# Mutating a nanobody against a rat death effector domain

The starting design is a nanobody (VHH) modelled against the DED domain of rat death effector domain-containing protein. All structures and outcomes here are computed, and none is measured in a laboratory.

Target sequence: SLHRMFDIVGTHLTHRDVRVLSFLFVDVIDDHERGLIRNGRDFLLALERQGRCDESNFRQVLQLLRIITRHDLLPYVTL

Starting nanobody: QVQLQESGGGLVQPGGSLRLSCAASGFTFSDYASGWVRQAPGEGREWVSAIVGSGGRTYYADSVKGRFTIARDNVKNTLYLLMDSLKSDDTAVYYCARISIGGGGGGDIYTYWGQGTQVTVSS

Co-folded model of the target and the binder:
């Protein structure tokens, strides 16, 4: 499921990965919400709240993993 | 067509300084966040620094905080990376990047990369 994928991918995202991802959304996610993002799962849930992914569409998750150069995580998204 | 051209790399001794430049054309430079990514031999790419279109907000990797400064000139359409106190670990190809985060949930998220400029720090 989507949230199981978030758990798996989120566990593998490093602190450095999360900092980059959070910054990429500095003009998209308000500063209060961004301040609550502590790990990869928090970020992925924030992305879902923005309407940027769901059970049938995780293209932006794949695009973000490529941007932060975490190609090794792509298989966990696509199952 | 989008073009990003890096320059300013070279050979420098530890403790030295360099300024990298990235000339941008083919798009409205001030509308996009931009940044620097580096790739050391045998390693993956690492985001080093980034800056929003307006210039008011920045990102630095922990490994470069206090030593590197990102800046942009939206009149000259140029991105800079000022590198001080250079260390051998900073040896890498440095790529300029334009960051695009599509509005709302429907847009694509993508980055355009330059060709890279080599920075070599050795005694």
């Amino acid at each position: 499921s989507l949230h199981r994928m978030f758990d798996i991918v989120g566990t593998h995202l490093t602190h450095r990965d999360v900092r980059v991802l959070s910054f990429l959304f500095v003009d998209v996610i308000d500063d209060h919400e961004r301040g609550l993002i502590r790990n990869g799962r928090d970020f992925l849930l924030a992305l879902e709240r923005q309407g940027r992914c769901d059970e049938s569409n995780f293209r932006q998750v794949l695009q973000l993993l490529r941007i932060i150069t975490r190609h090794d995580l792509l298989p966990y998204v696509t199952l | 067509q989008v073009q990003l051209q890096e320059s300013g790399g070279g050979l420098v001794q530890p403790g030295g300084s360099l300024r990298l430049s990235c000339a941008a054309s083919g798009f409205t430079f001030s509308d996009y966040a931009s940044g620097w990514v580096r790739q050391a031999p045998g390693e993956g790419r690492e985001w080093v620094s980034a800056i929003v279109g307006s210039g008011g907000r920045t990102y630095y990797a922990d490994s470069v905080k206090g030593r590197f400064t990102i800046a942009r000139d939206n009149v000259k359409n140029t991105l800079y990376l000022l590198m001080d106190s250079l260390k051998s670990d900073d040896t890498a190809v440095y790529y300029c990047a334009r960051i695009s985060i599509g509005g709302g949930g429907g847009g694509d998220i993508y980055t355009y990369w330059g060709q890279g400029t080599q920075v070599t720090v050795s005694s």

Numbering runs sequentially along each chain, without an antibody scheme. The binder's framework W47 rests against target V20 and I67, while CDR2 covers target F23 and pairs its R57 with target D31. In CDR3, I99, I101 and I109 meet a nonpolar patch of target L24, F25, L64 and I67. The loop's glycines hydrogen-bond to target R52 and Q60, and its D108 pairs with target R59.

## T58→L and G102→Q

Problem: If T58→L and G102→Q are made, does predicted binding suffer?

Solution: No, it holds about steady. CDR2 position 58 only grazes target F23 with either side chain. CDR3 position 102 bonds to target R52 through its backbone, which glutamine also supplies. The starting design remains the running best.

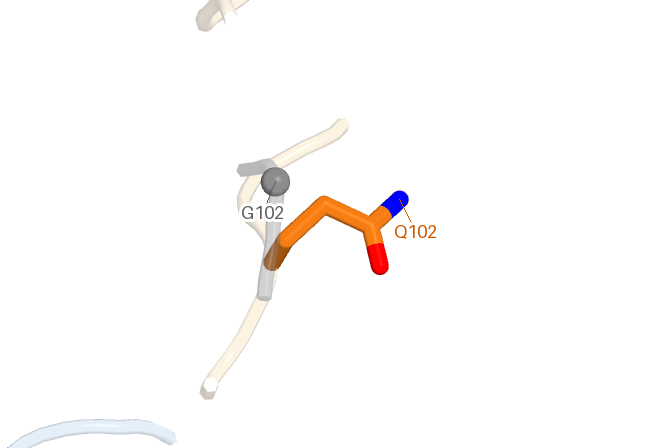
G102→Q, with the old side chain gray and the new one orange; target residues, blue in other close-ups, are too distant to be drawn. Throughout, dashed lines are the polar contacts of just the one model drawn; a bond that most other predictions lack is treated as absent in the text.

## I99→V, G104→S and D108→E

Problem: After these CDR3 mutations, does predicted binding go down?

Solution: Yes, sharply. S104 loses glycine's backbone bond to target R52. The longer E108 keeps the salt bridge to target R59 and hydrogen bond to Q63, but no longer packs against Q63. V99 touches target F23 as well as L24, and the pose shifts. No single mutation can be blamed, and none is kept.

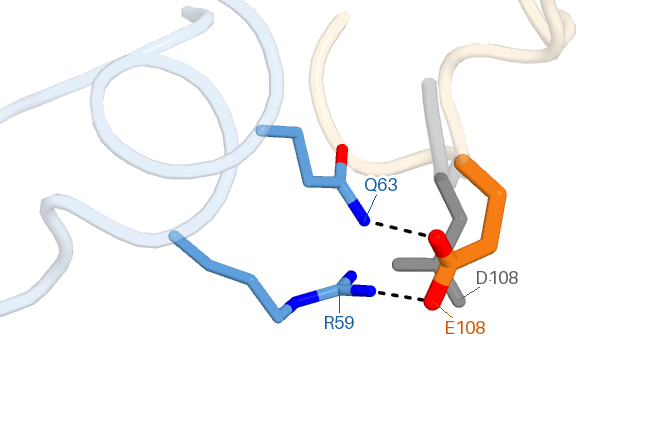
D108→E with target R59 and Q63.

## S34→V, V52→K and I99→V

Problem: In predicted binding, is this mutant an improvement or a regression?

Solution: An improvement. In CDR2, V52 lies against target F23, whereas the longer K52 reaches target V26 and hydrogen-bonds to its backbone. V34 in CDR1 brushes target F23, where serine has no steady contact, and V99 still covers target L24.

The pose shifts: binder A33 gains a backbone bond to target D27, binder V37 meets F23, and binder E43 replaces E46 opposite target R16, while binder R45 leaves target T69. The credit cannot be divided, and all three mutations enter the running best.

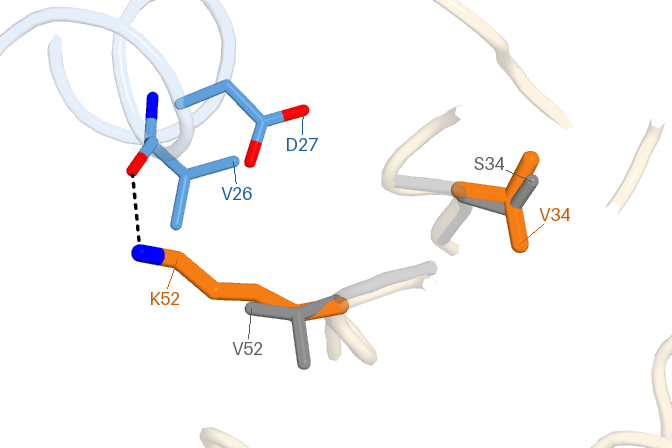
V52→K and S34→V with target V26 and D27, the old binder laid onto the new pose.

## A33→D, V34→L and G106→H

Problem: Would these mutations be expected to hurt binding?

Solution: Yes, predicted binding suffers. In CDR1, D33 loses the backbone bond to target D27, perhaps because the two acids repel, and L34 loses the light touch on target F23. H106 in CDR3 only skims target Q60. The pose shifts, returning binder R45 to target T69, and the mutant is dropped.

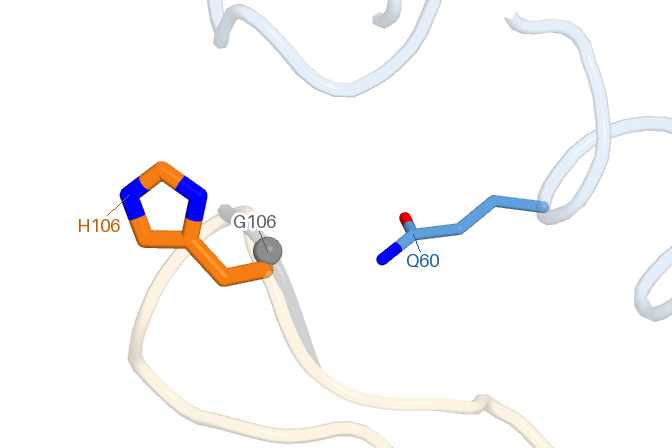
G106→H with target Q60.

## I101→T

Problem: After I101→T in CDR3, does modelled binding fall?

Solution: No, it stays about level. The smaller, more polar threonine gives up isoleucine's packing against target F25 and V28. Binder V99 meanwhile gains contact with target F23, V26 and D27, which may compensate. The running best keeps I101.

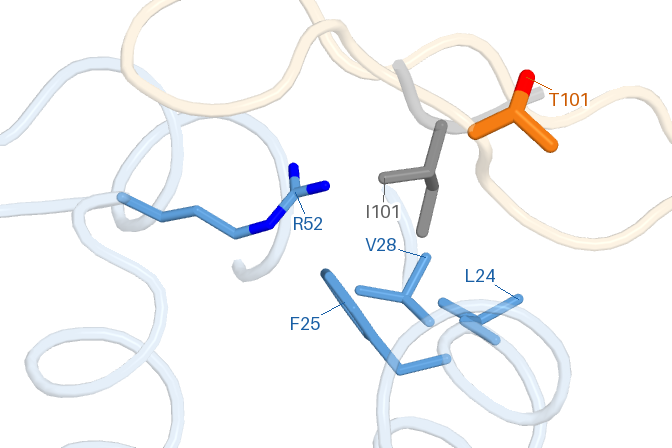
I101→T with target L24, F25, V28 and R52.

## G102→S, G105→P and I109→L

Problem: Is this CDR3 mutant a step forward or back in predicted binding?

Solution: A step back. S102 loses the backbone bond to target R52, and L109 holds target Q60 and L64 but loses I67. P105 retains the backbone bond to target Q60 and adds contact with G51. Proline's rigidity or leucine's different branching may reshape the loop, but neither is isolated. The running best stands.

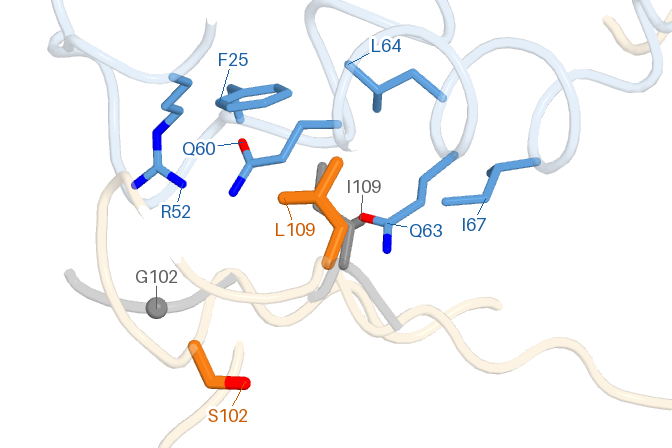
I109→L and G102→S with target F25, R52, Q60, Q63, L64 and I67.

## R57→N

Problem: If R57→N is made in CDR2, does predicted binding suffer?

Solution: Yes, it does. Arginine forms a salt bridge with target D31, which the short, neutral asparagine scarcely reaches. Hydrogen bonds from binder K52 to target V26 and binder G102 to target R52 also disappear. This lone mutation suggests that a long, positive side chain suits the site, and R57 stays.

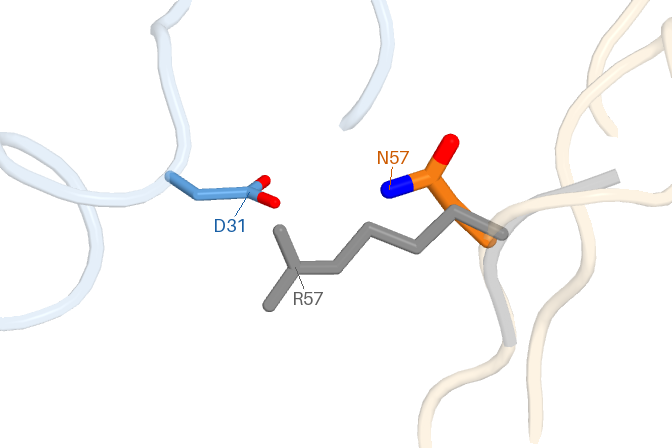
R57→N with target D31.

## D108→E and I109→L

Problem: After this pair of CDR3 mutations, does computed binding drop?

Solution: Yes, it drops. E108 still pairs with target R59 but loses aspartate's hydrogen bond and packing with Q63. L109 keeps isoleucine's partners and adds target F25, which binder I101 loses. Charge and hydrophobicity hardly change, so side-chain length and shape probably matter here. Neither mutation is kept.

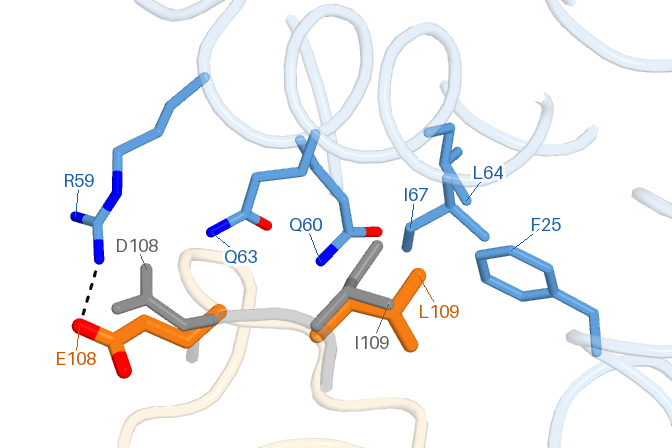
I109→L and D108→E with target F25, R59, Q60, Q63, L64 and I67.

## A97→M and I101→L

Problem: Does this CDR3 mutant improve on the running best in predicted binding, or fall behind?

Solution: Neither; it performs on par. The larger M97 adds target L24 to alanine's contact with F23. L101 keeps target F25 and V28 and gains packing and a backbone bond with R52, while binder G102 loses its own bond there. The added contact brings no clear benefit, and the running best is unchanged.

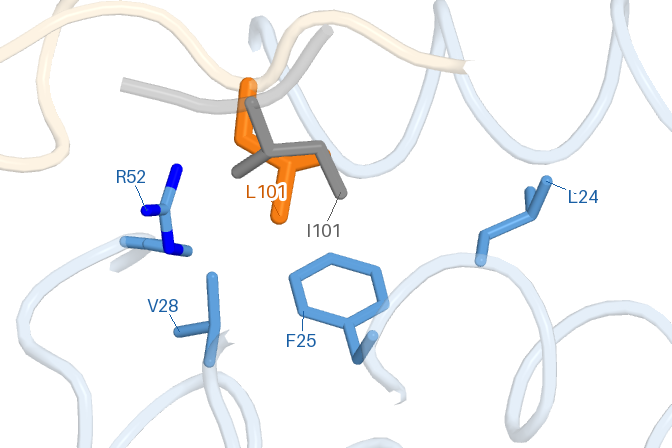
I101→L with target L24, F25, V28 and R52.

## S54→R and G102→S

Problem: Would S54→R and G102→S be expected to weaken binding?

Solution: No, predicted binding improves. CDR2 position 54 has no steady target contact before or after, and S102 makes the same backbone bond to target R52 as glycine. The contacts do not explain the gain. Both mutations join the running best.

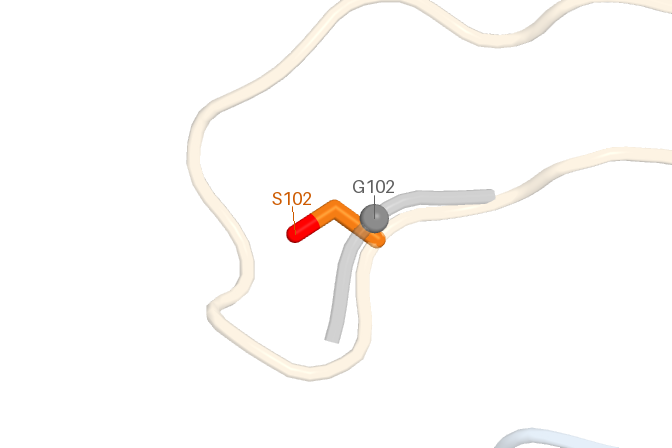
G102→S, with no target residue near enough to be drawn.

## G105→P and I109→L

Problem: With these mutations on the new running best, does predicted binding go down?

Solution: Yes, it goes down. L109 again lets go of target I67. P105 keeps the backbone bond to target Q60 and leans on target R52, whose hydrogen bond moves from binder S102 to G103. Every mutant carrying L109 fares worse, suggesting that isoleucine fits better, though leucine is never tried alone. Both mutations are discarded.

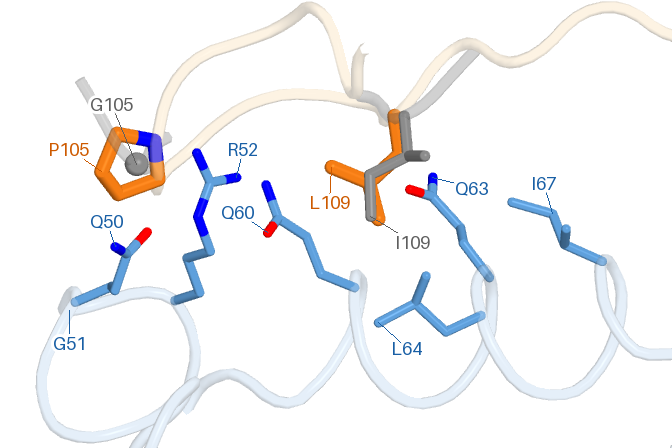
I109→L and G105→P with target residues including R52, Q60, L64 and I67.

## V99→I, I101→W and I109→Q

Problem: For predicted binding, is this CDR3 mutant an improvement or a regression?

Solution: A large regression. The binder cannot be placed reliably, so its new contacts are unknown. Polar glutamine replaces an isoleucine lying against target L64 and I67, and bulky tryptophan may crowd target F25 and V28. Either could contribute, while I99 restores the starting residue near target L24. The running best stands.

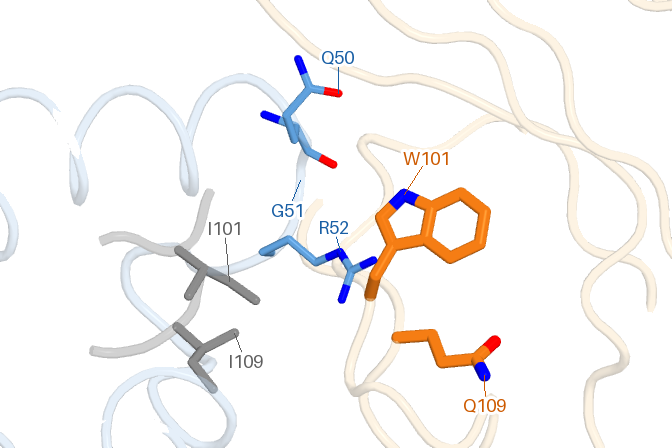
I101→W and I109→Q with target Q50, G51 and R52, the old binder laid onto the new pose.

## K52→H, I101→R and G107→L

Problem: If these mutations are made, does modelled binding suffer?

Solution: Yes, severely. The pose is too uncertain to read, leaving only the old contacts as clues. Histidine may lack lysine's reach to target V26, arginine brings charge to a site facing nonpolar target F25 and V28, and leucine may distort the backbone that bonds to target Q60. None is carried forward.

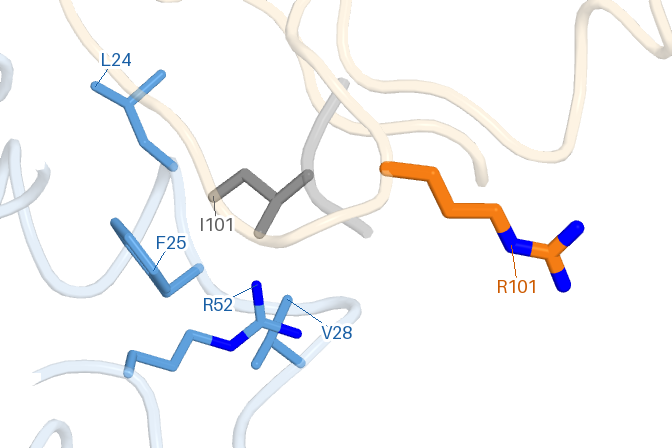
I101→R with target L24, F25, V28 and R52.

## T111→V

Problem: After T111→V in CDR3, does predicted binding decline?

Solution: No, it rises slightly. Valine swaps threonine's hydroxyl for a methyl, keeping contact with target I67 and adding L24. This probably suits the nonpolar patch better, although binder R45 loses a hydrogen bond to the backbone of target I67. The mutation is kept.

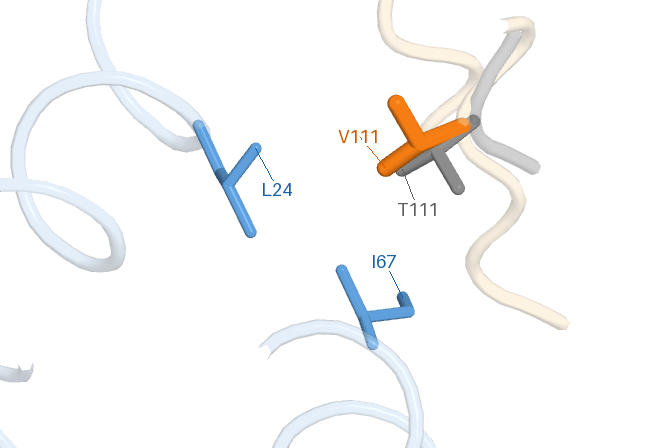
T111→V with target L24 and I67.

## The overall best design

The best design carries S34→V, V52→K, S54→R, I99→V, G102→S and T111→V. Its predicted binding is far better than the starting design's, and its interface is modelled with confidence.

Final sequence: QVQLQESGGGLVQPGGSLRLSCAASGFTFSDYAVGWVRQAPGEGREWVSAIKGRGGRTYYADSVKGRFTIARDNVKNTLYLLMDSLKSDDTAVYYCARVSISGGGGGDIYVYWGQGTQVTVSS

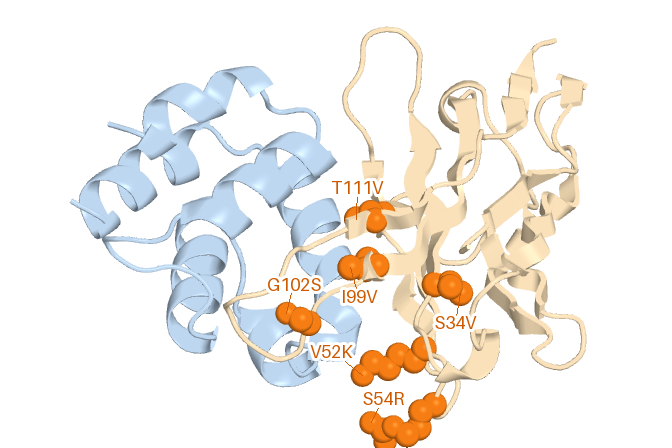
The final complex, with the target pale blue, the binder pale orange and side chains that differ from the start as orange spheres.

## What this target wants from a binder

The predictions favor nonpolar cover for the target's hydrophobic surface. Binder V37, W47, A50 and A97 surround target F23, binder V99 and V111 meet L24, binder I101 meets F25 and V28, and binder I109 covers L64 and I67.

Around that core, they favor long, positive side chains at binder 52 and 57, reaching target V26 and D31, and acids at binder 43 and 108, facing target R16 and R59. Aspartate appears preferable at 108, where it also engages target Q63. A glycine-rich CDR3 supplies backbone bonds to target R52, R59 and Q60.

The clearest change to avoid is losing the salt bridge of binder R57. Evidence from combined mutations also cautions against an acid at binder 33, tryptophan or arginine at 101, replacing glycines 104 to 107, and exchanging I109, even for leucine.